# Nanobody replacements against Cyclase

The target is Cyclase: MTVEFERRTTLPTTPERAFDVSLDVDLHLESFKDSEESIVGGVTSGEMALGDTVTWRARHFGIWWTMTSTITEYERPHRFVDEQKKGPFKSFRHVHVFESLDDGSTLMIDSVEFAAPLGVLGRIAEKVALERYLPRLIELRNAELTRFFASPGGAA

The starting nanobody, numbered sequentially along its chain: EVQLVESGGGLVQPGRSLTLSCAASGFTVSRHYMGWYRQAPGKQRELVAAIERDSTEYADSVKGRFTISRDNAKNSIYLQMNSLRPEDTALYYCARRGYSRYGVYYVWGQGTQVTVSS

Predicted starting complex, target first:
Amino acid sequence: MTVEFERRTTLPTTPERAFDVSLDVDLHLESFKDSEESIVGGVTSGEMALGDTVTWRARHFGIWWTMTSTITEYERPHRFVDEQKKGPFKSFRHVHVFESLDDGSTLMIDSVEFAAPLGVLGRIAEKVALERYLPRLIELRNAELTRFFASPGGAA
Amino acid sequence: EVQLVESGGGLVQPGRSLTLSCAASGFTVSRHYMGWYRQAPGKQRELVAAIERDSTEYADSVKGRFTISRDNAKNSIYLQMNSLRPEDTALYYCARRGYSRYGVYYVWGQGTQVTVSS
Repeated sequence: MTVEFERRTTLPTTPERAFDVSLDVDLHLESFKDSEESIVGGVTSGEMALGDTVTWRARHFGIWWTMTSTITEYERPHRFVDEQKKGPFKSFRHVHVFESLDDGSTLMIDSVEFAAPLGVLGRIAEKVALERYLPRLIELRNAELTRFFASPGGAA
Repeated sequence: EVQLVESGGGLVQPGRSLTLSCAASGFTVSRHYMGWYRQAPGKQRELVAAIERDSTEYADSVKGRFTISRDNAKNSIYLQMNSLRPEDTALYYCARRGYSRYGVYYVWGQGTQVTVSS
């Protein structure tokens, strides 16, 4: 069983800037500091590229989670995809699309598809929690990107 | 510890060439926006050239004369400066541009002086 959701965010910047900053692991860490997120493997600083991996360790629901993500598709400045290589999901795929708007801003489209681990009784509770929690995490990340690009020097 | 160390500055005559070097430690230059900036006496610091991934950019005043490059094995960036003019006289800085929740920030080297004088 897969769950899908989409979020659309307008960023006051170019697609090139939105693309490059979205792949920067340092800003990602700042966006998720409430979950005590850290990098324990792969790219430890700077921008990711095709085939790069990063292994995140974070605390959610009182439990430490480890997930290895990889960049599986990369078309600067329009699109990239990250997928779980190893972690708690059965599958996880996040498509990032960046489209120019007429006013010089960028429409960023996040499309997420995931499958939760098997488990009849745990599946129902986990499914409800994940279906509410993951979109909120994407919204938080996108709010941080919006804030970054609205700051001095961010849009440039 | 993140460090940037510039070298290669000096006094040269107009029309001559110089190569500036910037050795980085504590991070991988190929994963960051890296640039050369300069500040002449009484002027604001300005971008000269930058490199990020496979893209470069140059200030209009140096296009066709200066070339930025990167050597990943040496974790360094360079600025080849040809056809130097007195107007190129400045303190030249290597910088890494980074991103924080408060906007862009820079890590700067100490700078290397370039003086173009007859």

All structures and changes in binding described here are computed predictions, not measurements.

## H32Y, Y33E, Y105F

Q: The starting nanobody is the first template. Its H32, in CDR1, rests against target G46, while its Y33 (CDR1) and Y105 (CDR3) make no steady contact. How do H32Y, Y33E and Y105F fare together?

A: The variant scores far below the template, which is kept. No reliable binding pose emerges, so contacts cannot explain the drop. Residues that do not touch the target may still support the binding loops.

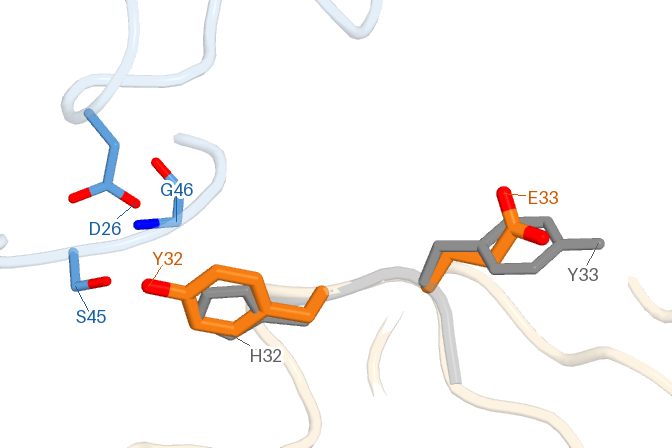
H32Y and Y33E laid onto the template's pose near target D26, S45 and G46, with old side chains gray, new ones orange and target residues blue. Each close-up shows one of several predicted models, with close polar atoms joined by dashes; the text counts only contacts that most of the models share.

## T28D, H32Y, V104E

Q: In CDR1, T28 has no steady partner and H32 touches target G46. In CDR3, V104 lies against target G153. What follows from T28D, H32Y and V104E?

A: This variant is expected to be a stronger binder and becomes the template. Y32 lies against target S45 and G46, hydrogen-bonding to D26, S45 and the G46 backbone. E104 forms a salt bridge with target R17 and a backbone hydrogen bond with target A155, while D28 finds no partner. Tyrosine's longer polar reach and the new charge pair are plausible causes, though neither is isolated. H32Y is evidently tolerable, which shifts suspicion for the previous result toward Y33E or Y105F.

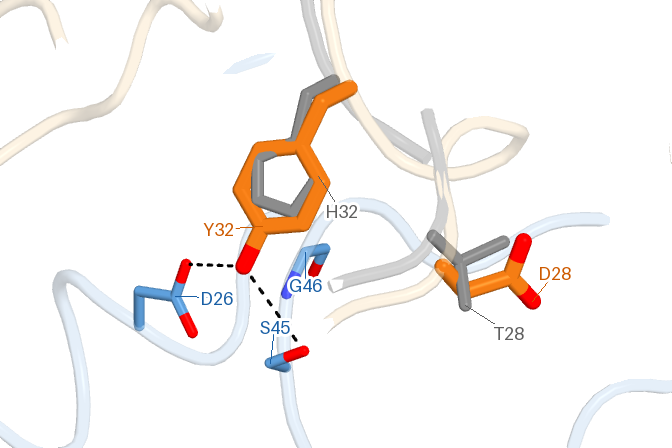
H32Y and T28D, with target D26, S45 and G46.

## Y32Q, R53K, R101G

Q: Binder Y32 hydrogen-bonds to target D26, S45 and G46. R53, in CDR2, forms salt bridges with target D20 and E47 and a hydrogen bond with target Y74. R101, in CDR3, touches target E30. What do Y32Q, R53K and R101G do?

A: They are expected to hurt greatly, and the template stays. The variant cannot be placed with confidence. Lysine keeps the charge but lacks arginine's broad hydrogen-bonding group, glutamine gives up the ring, and glycine may loosen CDR3. Any of these could contribute.

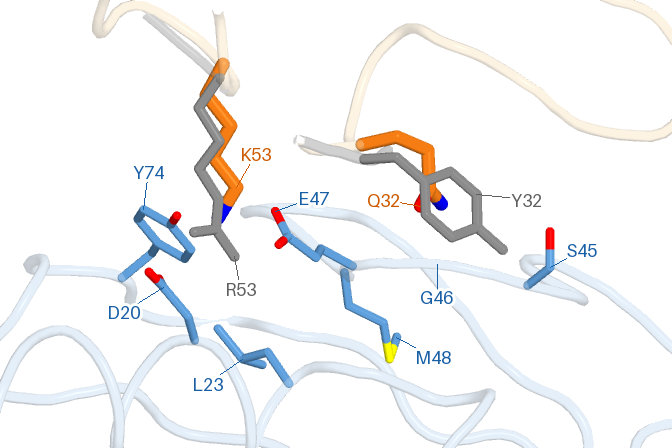
R53K and Y32Q laid onto the template's pose, near target D20, S45, G46, E47 and Y74.

## R31K, Y32P, G103I

Q: R31, in CDR1, touches target V43 and G46, hydrogen-bonds to the E47 backbone and pairs with target D52. Binder Y32 lies on the same target loop, and G103, in CDR3, grazes target F148 and G153. How does a variant with R31K, Y32P and G103I compare?

A: It scores far below the template and is set aside. With no dependable pose, the cause is uncertain. Proline removes tyrosine's hydrogen bonds and might also distort the adjoining backbone that pairs with target E47.

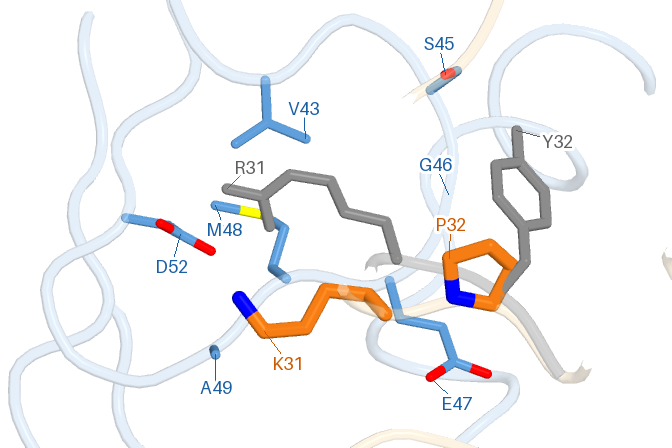
R31K and Y32P laid onto the template's pose, beside target V43, S45, G46, E47 and D52.

## E52H, G98S, Y102R

Q: Binder E52, in CDR2, sits close to the acidic target residues D20 and E47. In CDR3, G98 has no steady contact and Y102 brushes target G153 and G154. What is the effect of E52H, G98S and Y102R?

A: The variant scores far above the template, and all three replacements are carried forward. H52 hydrogen-bonds to target E47, S98 has no steady partner, and R102 only skims target S151. Elsewhere, binder R101 gains contact with target S31 and a salt bridge with target E144. Exchanging a repelled carboxylate for a hydrogen-bond donor at position 52 is the likeliest reason, although the CDR3 replacements may help position R101.

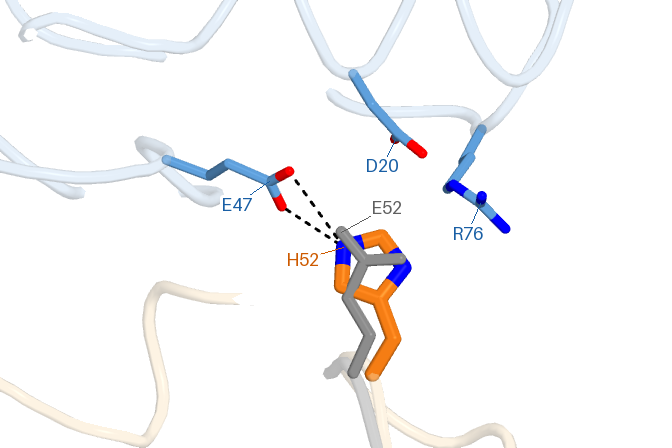
E52H, with target D20, E47 and R76.

## R31N, R101Q, E104K

Q: Binder R31, R101 and E104 form salt bridges with target D52, E144 and R17, respectively. What happens with R31N, R101Q and E104K?

A: A much weaker binder is expected, so the template is unchanged. No trustworthy pose is found. Neutral amides cannot replace the arginines' charge pairs, and K104 would probably bring a positive charge toward target R17.

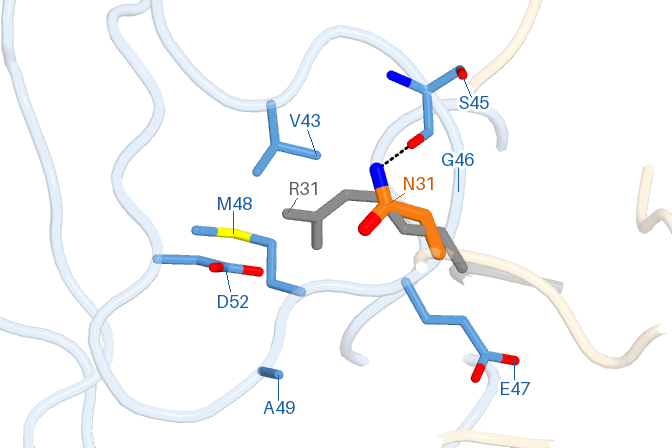
R31N, with target V43, G46, E47 and D52.

## R31Y, Y32F, R53S

Q: Binder R31 pairs with target D52, Y32 hydrogen-bonds to target D26 and S45, and R53 engages target D20, E47 and Y74. Where do R31Y, Y32F and R53S leave the design?

A: It scores far below the template and is dropped. Its position on the target is unresolved. Losing positive charges beside an acidic surface is a plausible cause, as is losing the tyrosine hydroxyl at position 32, but their effects cannot be separated.

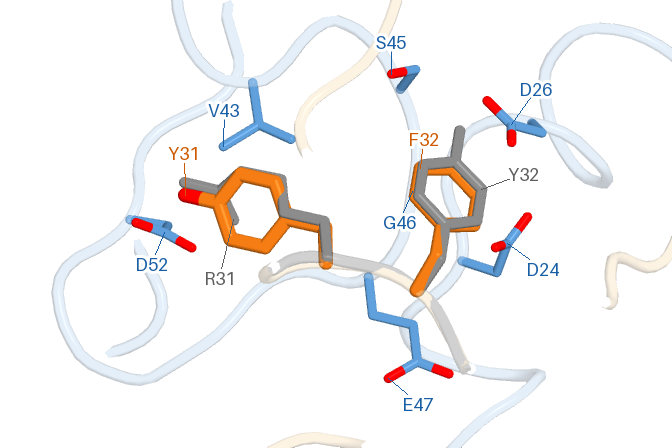
R31Y and Y32F laid onto the template's pose, near target D26, V43, S45, E47 and D52.

## H52M, S100L, G103E

Q: Binder H52 hydrogen-bonds to target E47. In CDR3, S100 lightly touches target L27, E30 and F148, and G103 skims target F148, S151, G153 and G154. How do H52M, S100L and G103E fare?

A: Together they are expected to hurt badly, and none is kept. There is no reliable pose to inspect. Methionine cannot donate histidine's hydrogen bond, and the larger CDR3 side chains may not fit so close to the target.

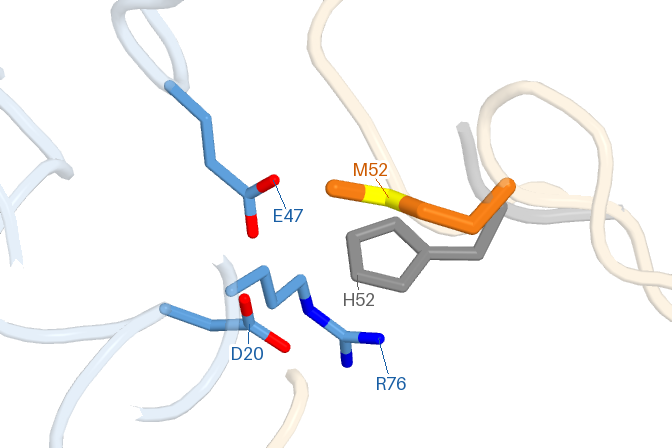
H52M laid onto the template's pose, beside target D20, E47 and R76.

## R31L, Y32H, R101F

Q: Binder R31 pairs with target D52, and Y32 hydrogen-bonds to target D26, S45 and G46. R101 lies along target E30 and S31 and pairs with E144. What comes of R31L, Y32H and R101F?

A: The variant is expected to be a much weaker binder, and the template stands. L31 and F101 keep their backbone hydrogen bonds, to target E47 and E30, but lose the salt bridges. H32 hydrogen-bonds only to target S45. Binder Y99 gains a hydrogen bond to target E47, yet this and the nonpolar contacts apparently cannot make up for the lost polar interactions.

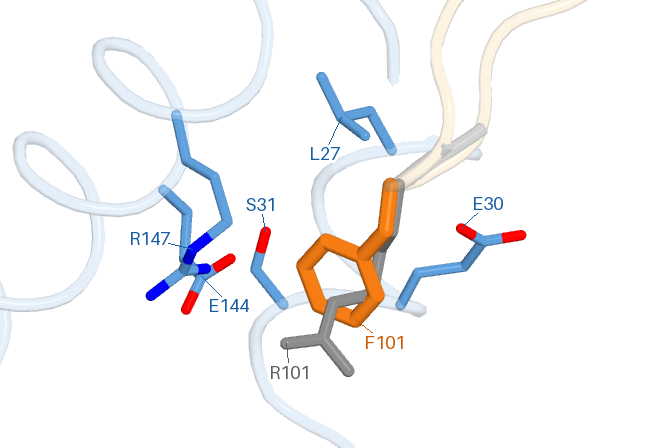
R101F, with target E30, S31, E144 and R147.

## R53D, Y99N, S100T

Q: Binder R53 pairs with target D20 and E47. In CDR3, Y99 nestles against target V21, D24 and F148, while S100 grazes target L27, E30 and F148. What do R53D, Y99N and S100T bring?

A: The result scores far below the template and is discarded. No convincing pose is predicted. Aspartate would probably be repelled by the acids that arginine pairs with, and asparagine offers much less packing surface than tyrosine.

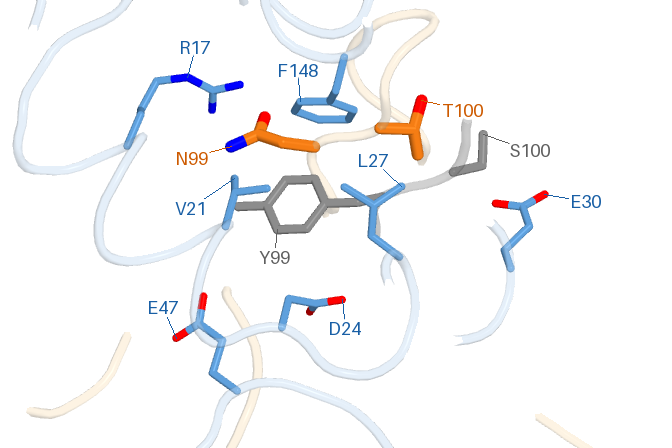
Y99N and S100T laid onto the template's pose, near target V21, D24, L27, E30 and F148.

## F27M, Y99A, E104L

Q: F27, in CDR1, brushes target S45. Binder Y99 contacts target V21, D24 and F148, and E104 pairs with target R17. How does the design respond to F27M, Y99A and E104L?

A: These replacements are expected to hurt greatly and are not adopted. M27 has no steady contact, and A99 reaches only target F148. L104 also touches F148 and keeps a backbone hydrogen bond to target G153, but the salt bridge is gone. That loss and the gap left by the tyrosine ring are the likely costs.

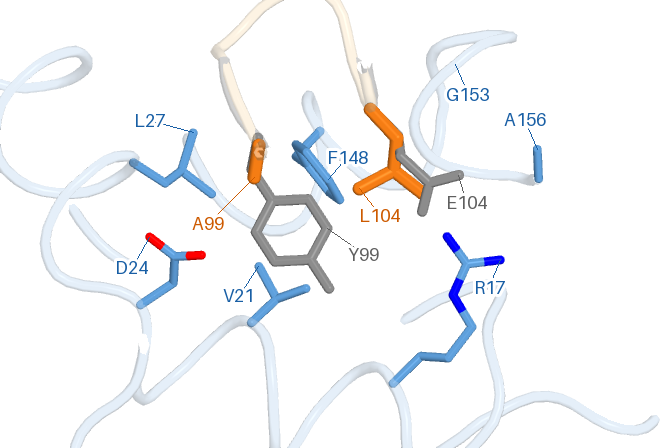
Y99A and E104L, with target R17, V21, D24, F148 and G153.

## Y32Q, R97Q, G103Q

Q: Binder Y32 hydrogen-bonds to target D26, S45 and G46. In CDR3, R97 sits near the similarly charged target R17, and G103 skims target F148 and G153. What is predicted for Y32Q, R97Q and G103Q?

A: The variant scores far below the template, which remains in place. The pose shifts, leaving Q32 with only faint contacts and Q103 with no steady ones. Q97 hydrogen-bonds to the backbone of target G153, but binder E104 loses its salt bridge to target R17. Any relief from charge repulsion seems outweighed by these losses.

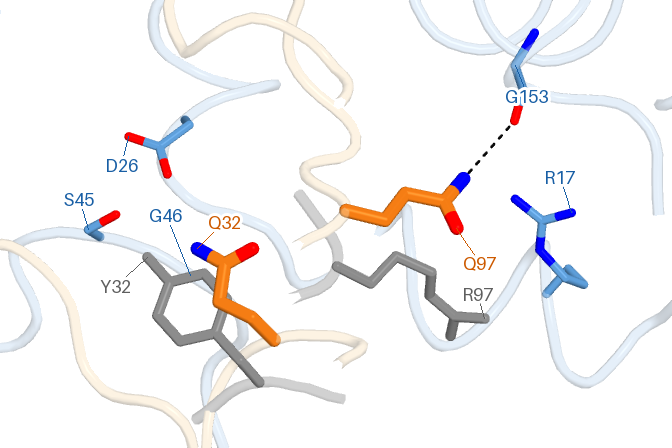
Y32Q and R97Q, with target R17, D26, S45, G46 and G153.

## R31Y, R101E, E104D

Q: Binder R31 pairs with target D52, R101 with target E144, and E104 with target R17. How do R31Y, R101E and E104D affect the prediction?

A: The variant is expected to be a far weaker binder and is not kept. Its pose is uncertain. E101 would likely face the acidic target E30 and E144, Y31 lacks the positive charge, and the shorter D104 may not reach its partner.

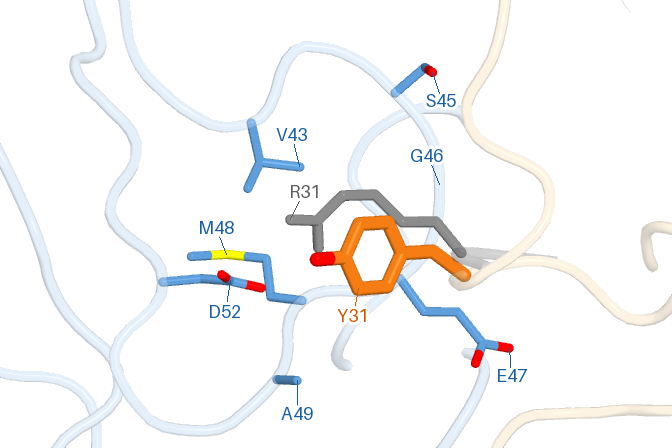
R31Y laid onto the template's pose, beside target V43, G46, E47 and D52.

## Y32H, H52E, E104V

Q: Binder Y32 hydrogen-bonds to target D26, S45 and G46, H52 does so to target E47, and E104 pairs with target R17. What happens when Y32H, H52E and E104V restore the starting residues?

A: The variant scores below the template, so the template stays. H32 merely rests on target G46, and E52 again sits near target D20 and E47. V104 touches target F148 and G153 and bonds to the P152 backbone, without a salt bridge. Since binder D28, S98 and R102 are still present, this supports a joint contribution from Y32, H52 and E104.

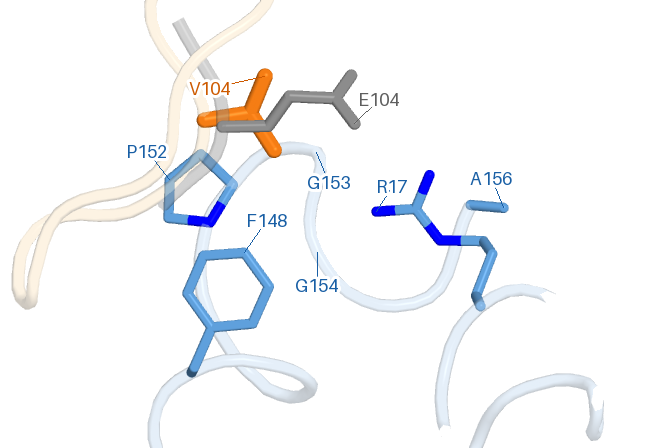
E104V, with target R17, F148, P152 and G153.

## S100V, G103N, E104Y

Q: Binder S100 and G103 make glancing contacts around target F148, and E104 pairs with target R17. What results from S100V, G103N and E104Y?

A: They are expected to hurt severely and are left behind. V100 has no steady contact, and N103 still only grazes the target. Y104 lies against target R17 and hydrogen-bonds to it, but offers no opposite charge. Binder R101 loses its salt bridge to target E144, while binder R102 comes up against target R147. Poorer charge matching across CDR3 may explain the drop.

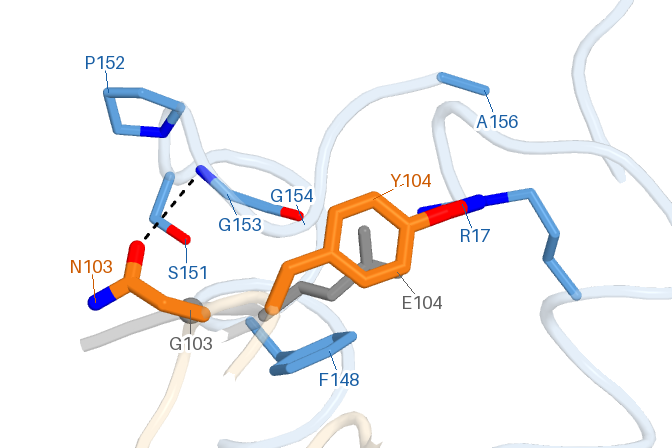
E104Y and G103N, with target R17, F148, S151, G153 and G154.

## Y32K, H52W, S100F

Q: Binder Y32 lies on target S45 and G46, H52 hydrogen-bonds to target E47, and S100 brushes target L27, E30 and F148. How do Y32K, H52W and S100F perform?

A: This combination scores far below the template and is set aside. Without a credible pose, the reason is unclear. The bulky rings may crowd the interface, and flexible lysine is unlikely to reproduce tyrosine's flat packing.

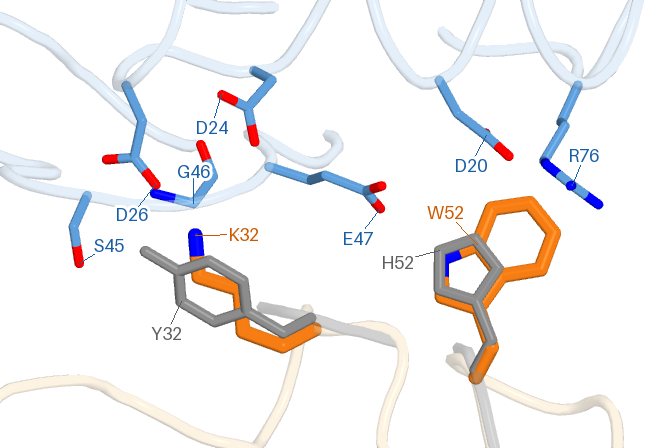
H52W and Y32K laid onto the template's pose, near target D20, D26, S45, G46 and E47.

## Y32M, H52R, R101L

Q: Binder Y32 hydrogen-bonds to target D26, S45 and G46, H52 engages target E47, and R101 pairs with target E144. What is the outcome of Y32M, H52R and R101L?

A: A much weaker binder is expected, and the template is retained. M32 keeps its packing without the hydrogen bonds, and L101 loses the salt bridge. R52 pairs with target D20 and E47 but lies near target R76, while binder R53 trades its bonds to target E47 and Y74 for a salt bridge with target D52. The adjacent arginines may compete for the same acids.

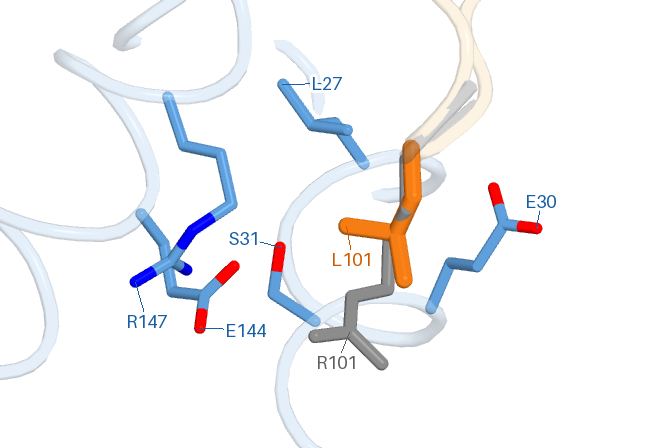
R101L, with target E30, S31, E144 and R147.

## T28D, H32Y, E52H, G98S, Y102R and V104E together

The best design carries these six replacements. It scores far above the starting nanobody, and its interface is predicted with confidence.

Its sequence: EVQLVESGGGLVQPGRSLTLSCAASGFDVSRYYMGWYRQAPGKQRELVAAIHRDSTEYADSVKGRFTISRDNAKNSIYLQMNSLRPEDTALYYCARRSYSRRGEYYVWGQGTQVTVSS

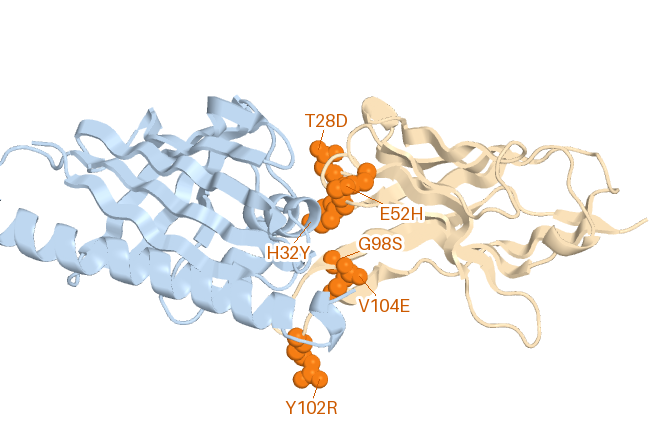
The whole final complex, with the target pale blue, the binder pale orange and side chains that differ from the start as orange spheres.

## What the predictions favor against Cyclase

Because every variant combines replacements, preferences at single positions are inferences. The predictions favor matching the target's local charge, with binder arginines at 31 (facing target D52), 53 (target D20 and E47) and 101 (target E144), and glutamate at 104 (target R17).

They also favor tyrosine at binder position 32, where it both packs and hydrogen-bonds around target D26, S45 and G46, and at 99, where it covers target V21, D24 and F148. At binder position 52, a moderately sized hydrogen-bond donor, histidine, suits target E47.

The predictions disfavor acids at binder positions 52, 53 and 101, the exchange of salt bridges for nonpolar contact, and the loss of either tyrosine. Keeping binder S100 and G103 small also looks prudent, since every variant that enlarges either scores far below its template.